Q: The target is a DUF1573 domain-containing protein from Bacteroidota, possibly a single domain of it.

Target sequence: MKKSIFLMMLTIMSVTIIFAQRPVKTTKSEESKTVSTDTEVEIGPKAEWAATIIDLGEVQFMVKKDASFTLTNTGNHPLLITSARASCGCTNLKYSQEPILPGKSTELSVTFNGSGNGAFRKSITVQTNASENPTILQITGKVVKNN

Starting binder sequence: SSEIVEIYIRMFQEQFRNYLSLLKLKLKKEKDEKKRREIRLRIREFEEMHREDMREIEEQKRYFRENNLSYDKLIDMIEDMMKMMEQFAKQILR

Co-folded model of the target and the binder:
Amino acid sequence: MKKSIFLMMLTIMSVTIIFAQRPVKTTKSEESKTVSTDTEVEIGPKAEWAATIIDLGEVQFMVKKDASFTLTNTGNHPLLITSARASCGCTNLKYSQEPILPGKSTELSVTFNGSGNGAFRKSITVQTNASENPTILQITGKVVKNN
Amino acid sequence: SSEIVEIYIRMFQEQFRNYLSLLKLKLKKEKDEKKRREIRLRIREFEEMHREDMREIEEQKRYFRENNLSYDKLIDMIEDMMKMMEQFAKQILR
């Protein structure tokens, strides 16, 4: 247990934190160019979600169901998903920690485990380097118990 | 059997206590006040997720018992929640 956590922590800290901060802070030369060439372009990454609510429809009780949220960087600097967390453990998340280059997209994958009864709404909180405020994603649907 | 479910619930709670201890150690070792505030907030969110997970586990345990359902899917649910707990804690520990 401790060895696994140690290896994970070292890898994540050295790769994601340093890389994400340096590209944003080294844009001084591009800032100068942006000021001289573009009149309405906001400098930095920009997070654009194709949808923030996905309706899973009817989900069979205790049968897993997948959904995918698409994030596009519509800005002019690298975009990072710095964290993503579900409101409960009933929702498994998979996402890339790699920078999303301008104009590129990534997928945040969600697996709902089918727990509960009837209508549900589960939240996912996503932090990026494009805003201090998190983005709230939601999956909705209805768990049905068919025999 | 319901005895096996109770073993899994105990494992889930023990995993939470173990990760919480590691997160508190990370907070104790952090010297940057801004990072300390962020770690404290994430620990509070980790504790809240655990409370929601325990509430869900108890409700589902009651449902399975009352409807005489096989506990296999309930155990699978608890194992998935343990994986999500690990992912959450590792994001803070990074």
């Amino acid at each position: 247990m401790k060895k696994s956590i140690f290896l994970m922590m070292l890898t994540i800290m050295s790769v994601t934190i340093i890389f994400a901060q340096r590209p944003v802070k080294t844009t001084k030369s591009e800032e100068s160019k942006t000021v001289s060439t573009d009149t309405e372009v906001e400098i930095g990454p920009k997070a654009e979600w194709a949808a923030t609510i996905i309706d899973l429809g009817e989900v069979q009780f205790m049968v897993k169901k997948d959904a995918s949220f698409t994030l596009t960087n519509t800005g002019n600097h690298p975009l990072l998903i710095t964290s993503a967390r579900a409101s409960c453990g009933c929702t498994n998340l998979k996402y890339s920690q790699e920078p999303i280059l301008p104009g590129k997209s990534t997928e945040l994958s969600v697996t709902f485990n089918g727990s509960g009864n009837g209508a549900f709404r589960k939240s996912i909180t996503v932090q990026t380097n494009a805003s201090e405020n998190p983005t709230i994603l939601q999956i909705t649907g209805k768990v049905v118990k068919n025999n | 059997s319901s005895e096996i479910v109770e073993i899994y619930i105990r494992m889930f709670q023990e995993q939470f206590r173990n990760y919480l201890s590691l997160l508190k150690l990370k907070l104790k070792k952090e010297k940057d006040e801004k990072k300390r505030r962020e770690i404290r907030l994430r620990i509070r969110e980790f504790e809240e997720m655990h409370r929601e997970d325990m509430r869900e586990i108890e409700e589902q345990k009651r449902y399975f018992r009352e409807n005489n359902l096989s506990y296999d899917k309930l155990i699978d649910m608890i194992e998935d929640m343990m994986k999500m707990m690990e992912q959450f804690a590792k994001q803070i520990l990074r």

A: Every structure and outcome here is a computed prediction, and nothing has been measured in a lab.

Q: Should the binder substitutions Y19W and M81Q go into the affinity-maturation round?

A: They are optional; predicted binding seems unaffected. Position 19, in helix 1, makes no lasting target contact as tyrosine or tryptophan. In helix 3, Q81 rests against target G89 just as methionine does, so this spot appears to tolerate a polar side chain of similar length. The starting design remains the incumbent.

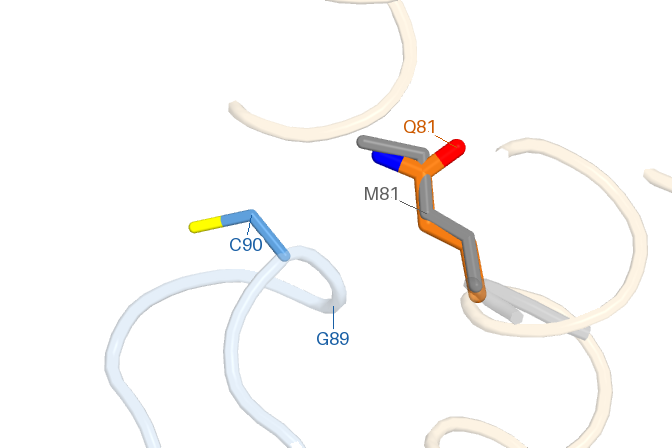
M81Q beside target G89 and C90, with the old side chain gray, the new one orange and target residues blue. Each close-up shows one of several predicted models, with close polar atoms joined by dashes; the text follows the consensus of the predictions, so the two can differ.

Q: Up, down, or flat: binding after E56Q with F88L?

A: Down, by prediction. In the incumbent, E56 in helix 2 hydrogen-bonds to the backbone of target G116, and F88 in helix 3 lies against target R85. The variant has no reliable docked arrangement. Losing the charge or the aromatic ring could be responsible, and neither substitution is kept.

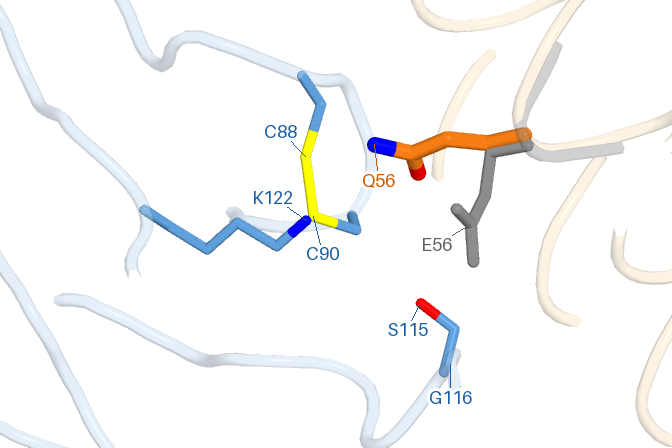
E56Q with target C88, C90, S115, G116 and K122.

Q: Would M84N hurt how this binder sticks to the target?

A: No, it is predicted to help a great deal. Binder M84, in helix 3, simply leans on target G89, T91 and N92. Asparagine stays against G89 and N92 while hydrogen-bonding to N92 and the backbones of G89 and T91. Nearby, binder Q87 gains a hydrogen bond to the backbone of target L93, and binder Q91 settles against target S83. A short amide probably suits this exposed backbone because it can both donate and accept hydrogen bonds. This variant becomes the incumbent.

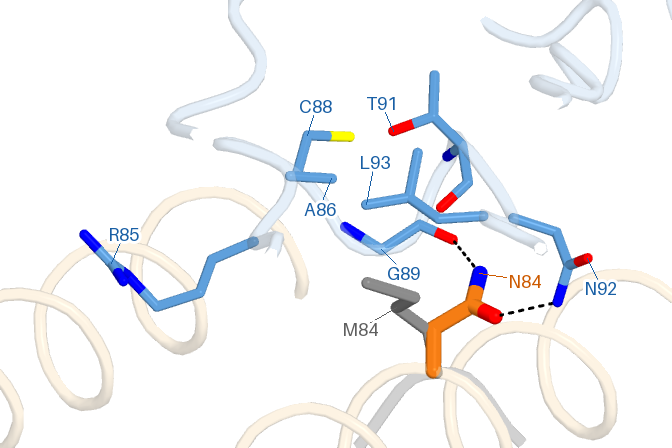
M84N among target R85, A86, C88, G89, T91, N92 and L93.

Q: Does the F64M variant show enhanced affinity over the incumbent?

A: No, predicted affinity is diminished. Binder F64, in helix 2, sits against target F61 and M62, whereas methionine reaches only M62. Binder N84 also loses its hydrogen bond to target N92. A flexible chain seems to cover this hydrophobic patch less well than a ring, so F64 stays.

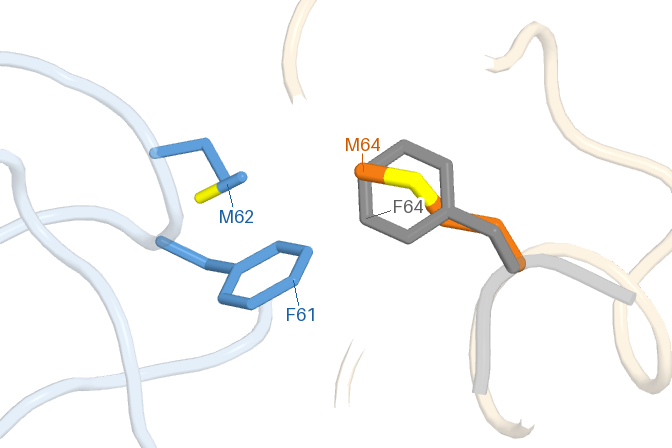
F64M beside target F61 and M62.

Q: Should E47Q and E56D go forward together?

A: Yes; they seem to boost modelled binding greatly. Position 47, in helix 2, has no persistent target contact either way. Binder E56 lies against target S115 and bonds to the G116 backbone; the shorter D56 keeps the charge and hydrogen-bonds to S115 instead. Binder E52 also comes to rest on target C88. D56 is the likelier cause, though neither substitution is tested alone. Both join N84 in the new incumbent.

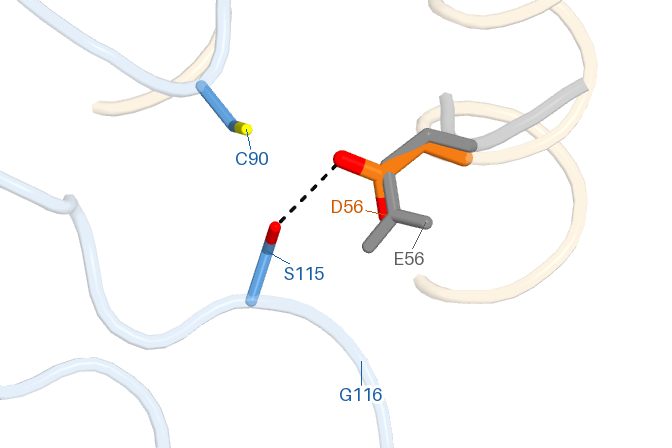
E56D with target C90, S115 and G116.

Q: Up, down, or flat: binding after F64Y?

A: Sharply down in the prediction. Tyrosine keeps the contact with target F61 but loses M62. The added hydroxyl may fit poorly on this hydrophobic patch. Both replacements at binder position 64 give up part of the surface that phenylalanine spans, and F64 is retained.

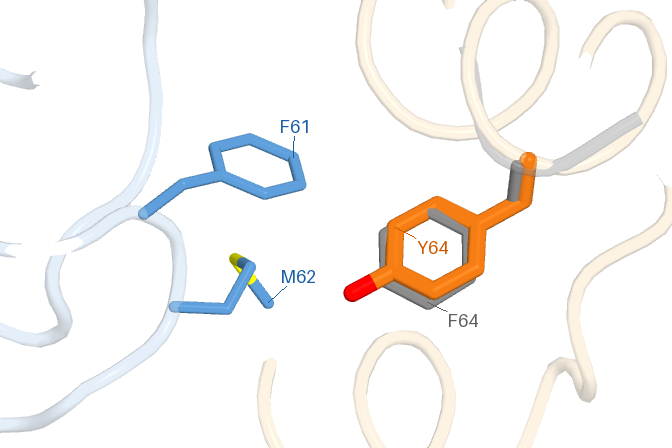
F64Y near target F61 and M62, with the old binder laid onto the new pose.

Q: Would K35R with D76E hurt binding?

A: No, they likely have no real effect on predicted binding. Position 35, in helix 2, forms no regular target contact with either residue. In helix 3, D76 has none either, while the longer E76 reaches target K64 to form a salt bridge. That extra pairing brings no evident gain, and the incumbent stands.

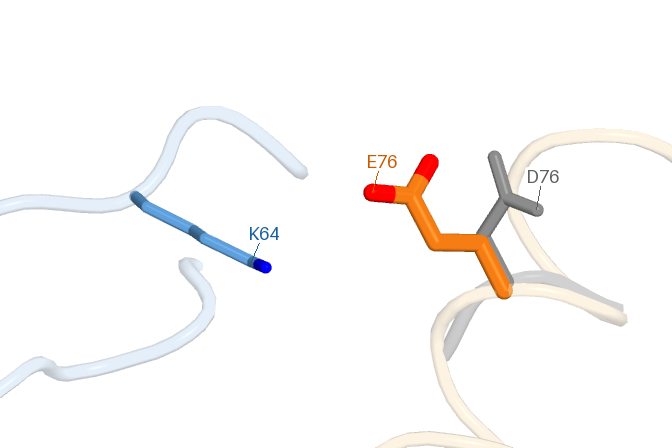
D76E beside target K64.

Q: Does the Q91N variant show enhanced affinity over the incumbent?

A: No, its computed affinity is lower. Binder Q91, late in helix 3, lies against target S83 and hydrogen-bonds to the backbone of target A84. Asparagine keeps that bond and adds one to target Y95, but loses S83. Glutamine's extra length may give the better fit, so it stays.

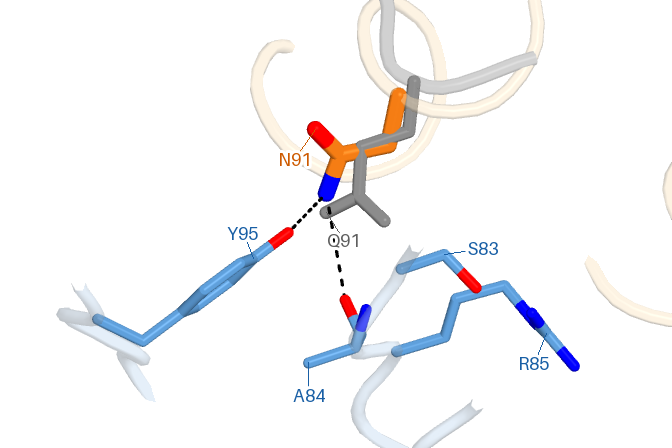
Q91N with target S83, A84, R85 and Y95.

Q: Should E86R go into the maturation round?

A: It is optional; modelled binding looks unchanged. Neither side chain at this helix 3 position engages the target consistently, which probably explains why a charge reversal is tolerated. The incumbent keeps E86.

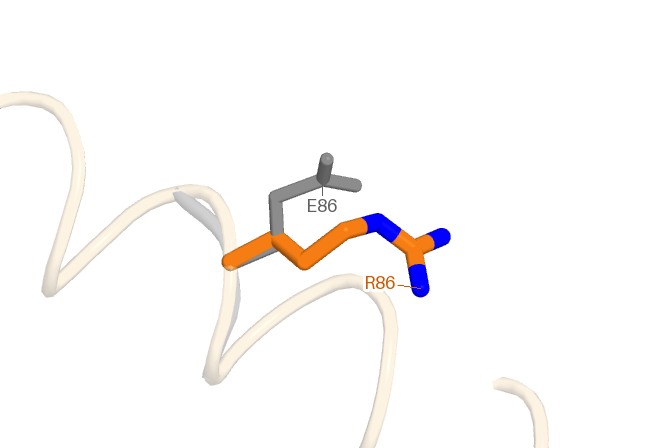
E86R, with no target residue close enough to be drawn.

Q: Up, down, or flat: binding after M81L with N84L?

A: Far down, as predicted, with no dependable placement on the target. In the incumbent, both binder residues meet target G89, and N84 hydrogen-bonds along the G89 to N92 stretch. A leucine side chain cannot make those bonds, a plausible cause, although M81L may contribute. Both are dropped.

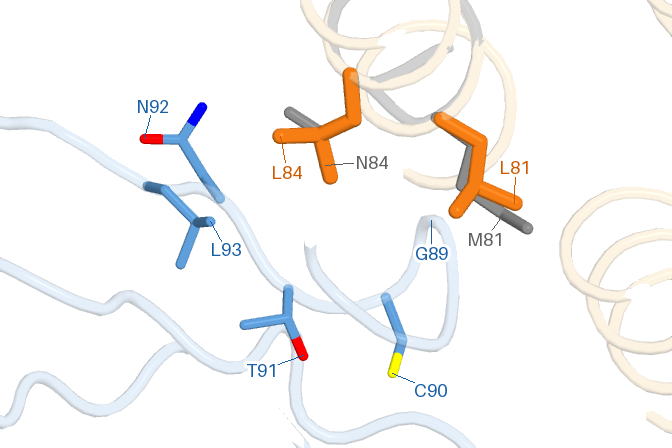
N84L and M81L near target G89, C90, T91, N92 and L93, with the variant laid onto the earlier design's pose.

Q: Would M49P hurt how the binder sticks?

A: Yes, it is predicted to hurt badly. Binder M49, in helix 2, covers target S87 and C88; proline keeps only C88. Binder R42 also loses contact with target R85, as does E45, whose salt bridge disappears. Proline lacks the backbone NH that a helix needs, so distortion could explain these wider losses. M49 stays.

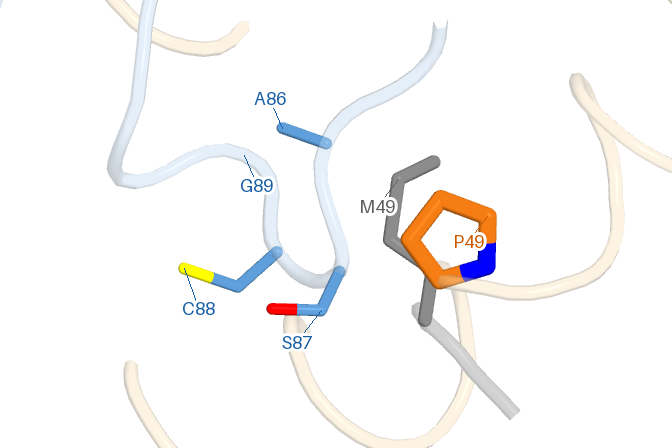
M49P with target A86, S87, C88 and G89.

Q: Does the variant with E38R and N84Q show enhanced affinity?

A: No, expected affinity is much diminished. Binder E38, in helix 2, only grazes target Q127, and arginine makes no stable contact. Q84 touches target G89, T91 and N92 and still hydrogen-bonds to N92, but the backbone bonds vanish. Binder E52 loses target C88 and a salt bridge to K122, while binder E45 replaces R42 in resting on target R85. Glutamine may be too long for the backbone bonds, though E38R could share the blame. Neither is kept.

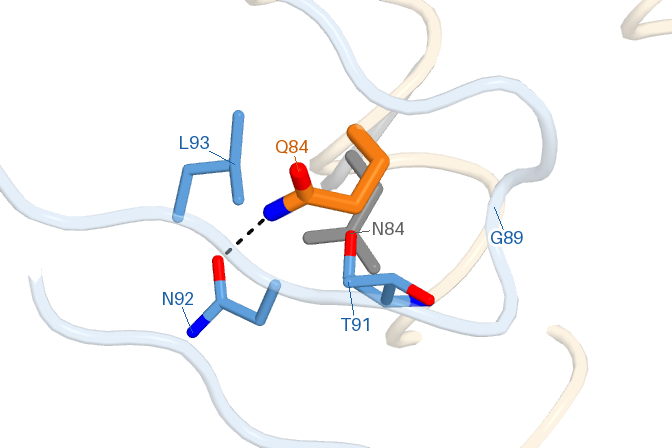
N84Q beside target G89, T91, N92 and L93.

Q: Should E52K go into the maturation round?

A: No; it seems to undermine predicted binding. Binder E52, in helix 2, lies against target C88 and pairs with K122. Lysine does neither and merely brushes target S87, while binder Q60 loses contact with target F61. A positive charge near K122 is probably unwelcome, and E52 remains.

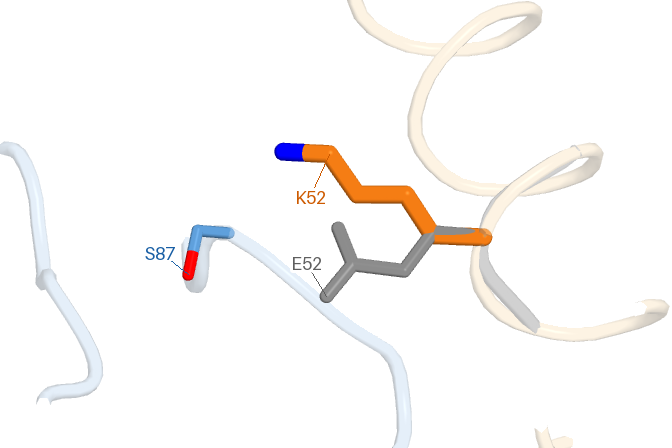
E52K near target S87, with the old binder laid onto the new pose.

Q: Up, down, or flat: binding after D80S?

A: Steeply down in the model. Binder D80, in helix 3, forms a salt bridge with target K64, which short, neutral serine cannot replace. The variant finds no convincing pose, suggesting that this pairing helps anchor the helix. D80 stays.

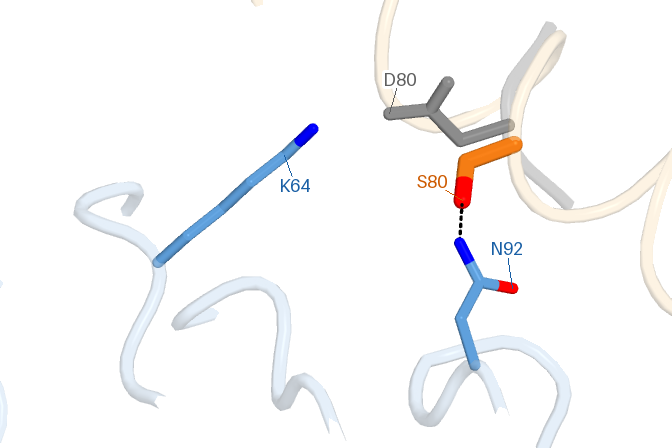
D80S with target K64 and N92.

Q: Would K24R hurt binding?

A: No, little effect is predicted. Position 24, in helix 1, keeps its charge and has no sustained target contact either way. Binder Q91 slips away from target S83 with no apparent cost, so that contact alone may not explain the Q91N result. The incumbent is unchanged.

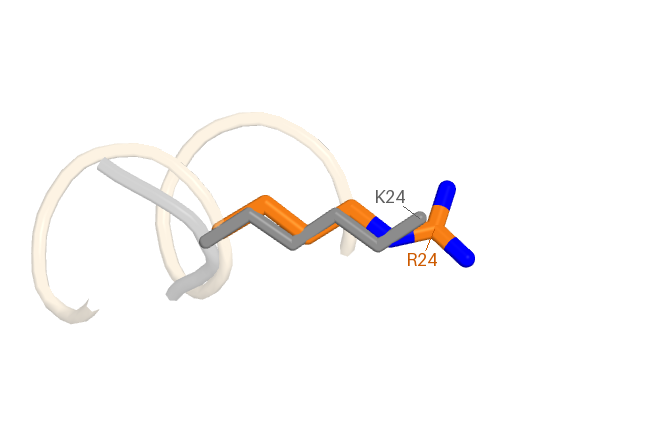
K24R, with no target residue near enough to be drawn.

Q: Does the D53L variant show enhanced affinity over the incumbent?

A: No, predicted affinity falls heavily. Binder D53, in helix 2, hydrogen-bonds to the backbone of target G89. Leucine is similarly branched but nonpolar, and the variant has no trustworthy docking. The loop probably needs a polar partner here, so D53 is retained.

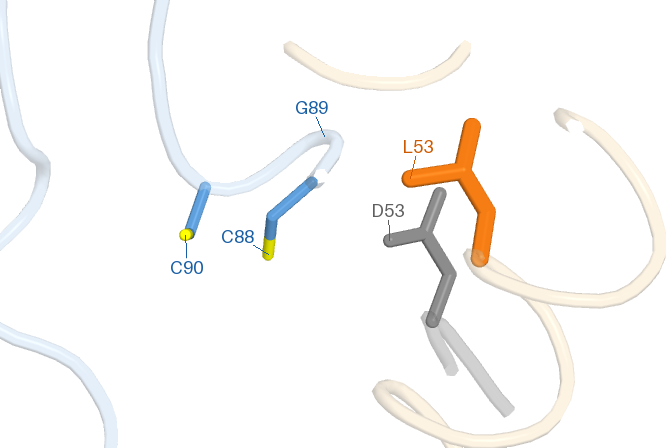
D53L beside target C88, G89 and C90.

Q: Which design comes out best overall?

A: The incumbent carrying M84N, E47Q and E56D, which is predicted to bind far better than the start and has a confidently modelled interface.

Final binder sequence: SSEIVEIYIRMFQEQFRNYLSLLKLKLKKEKDEKKRREIRLRIREFQEMHREDMRDIEEQKRYFRENNLSYDKLIDMIEDMMKNMEQFAKQILR

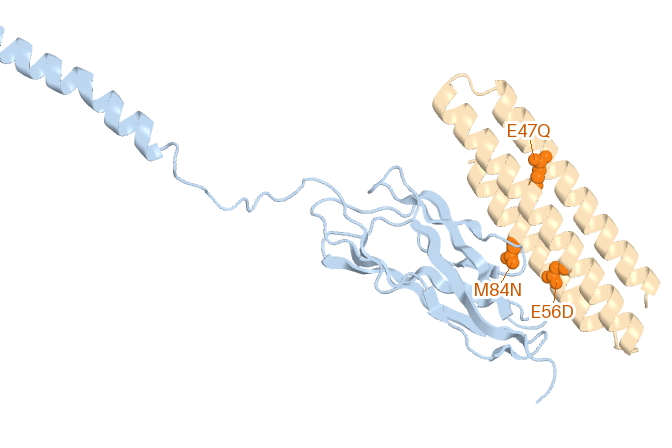
The whole final complex, with the target pale blue, the binder pale orange and side chains that differ from the start as orange spheres.

Q: What does this target want from a binder?

A: The predictions favor short polar side chains, presented by binder helices 2 and 3, around the target's G89 loop and adjoining strand. Binder N84 bonds to target G89, T91 and N92, and binder D53 to the G89 backbone. Binder D56 bonds to target S115, though its benefit is seen only alongside E47Q.

They also favor acids at binder positions 80 and 52, facing target K64 and K122. Phenylalanine at binder 64 spans target F61 and M62, methionine at 49 covers target S87 and C88, and glutamine is preferred to asparagine at 91.

The changes to avoid are nonpolar residues in place of binder D53 or N84, loss of the acid at 52 or 80, proline at 49, and methionine or tyrosine at 64. Lengthening N84 to glutamine also looks risky. The substitutions tried at binder positions 19, 24, 35 and 86, which lack consistent target contact, leave predicted binding about the same.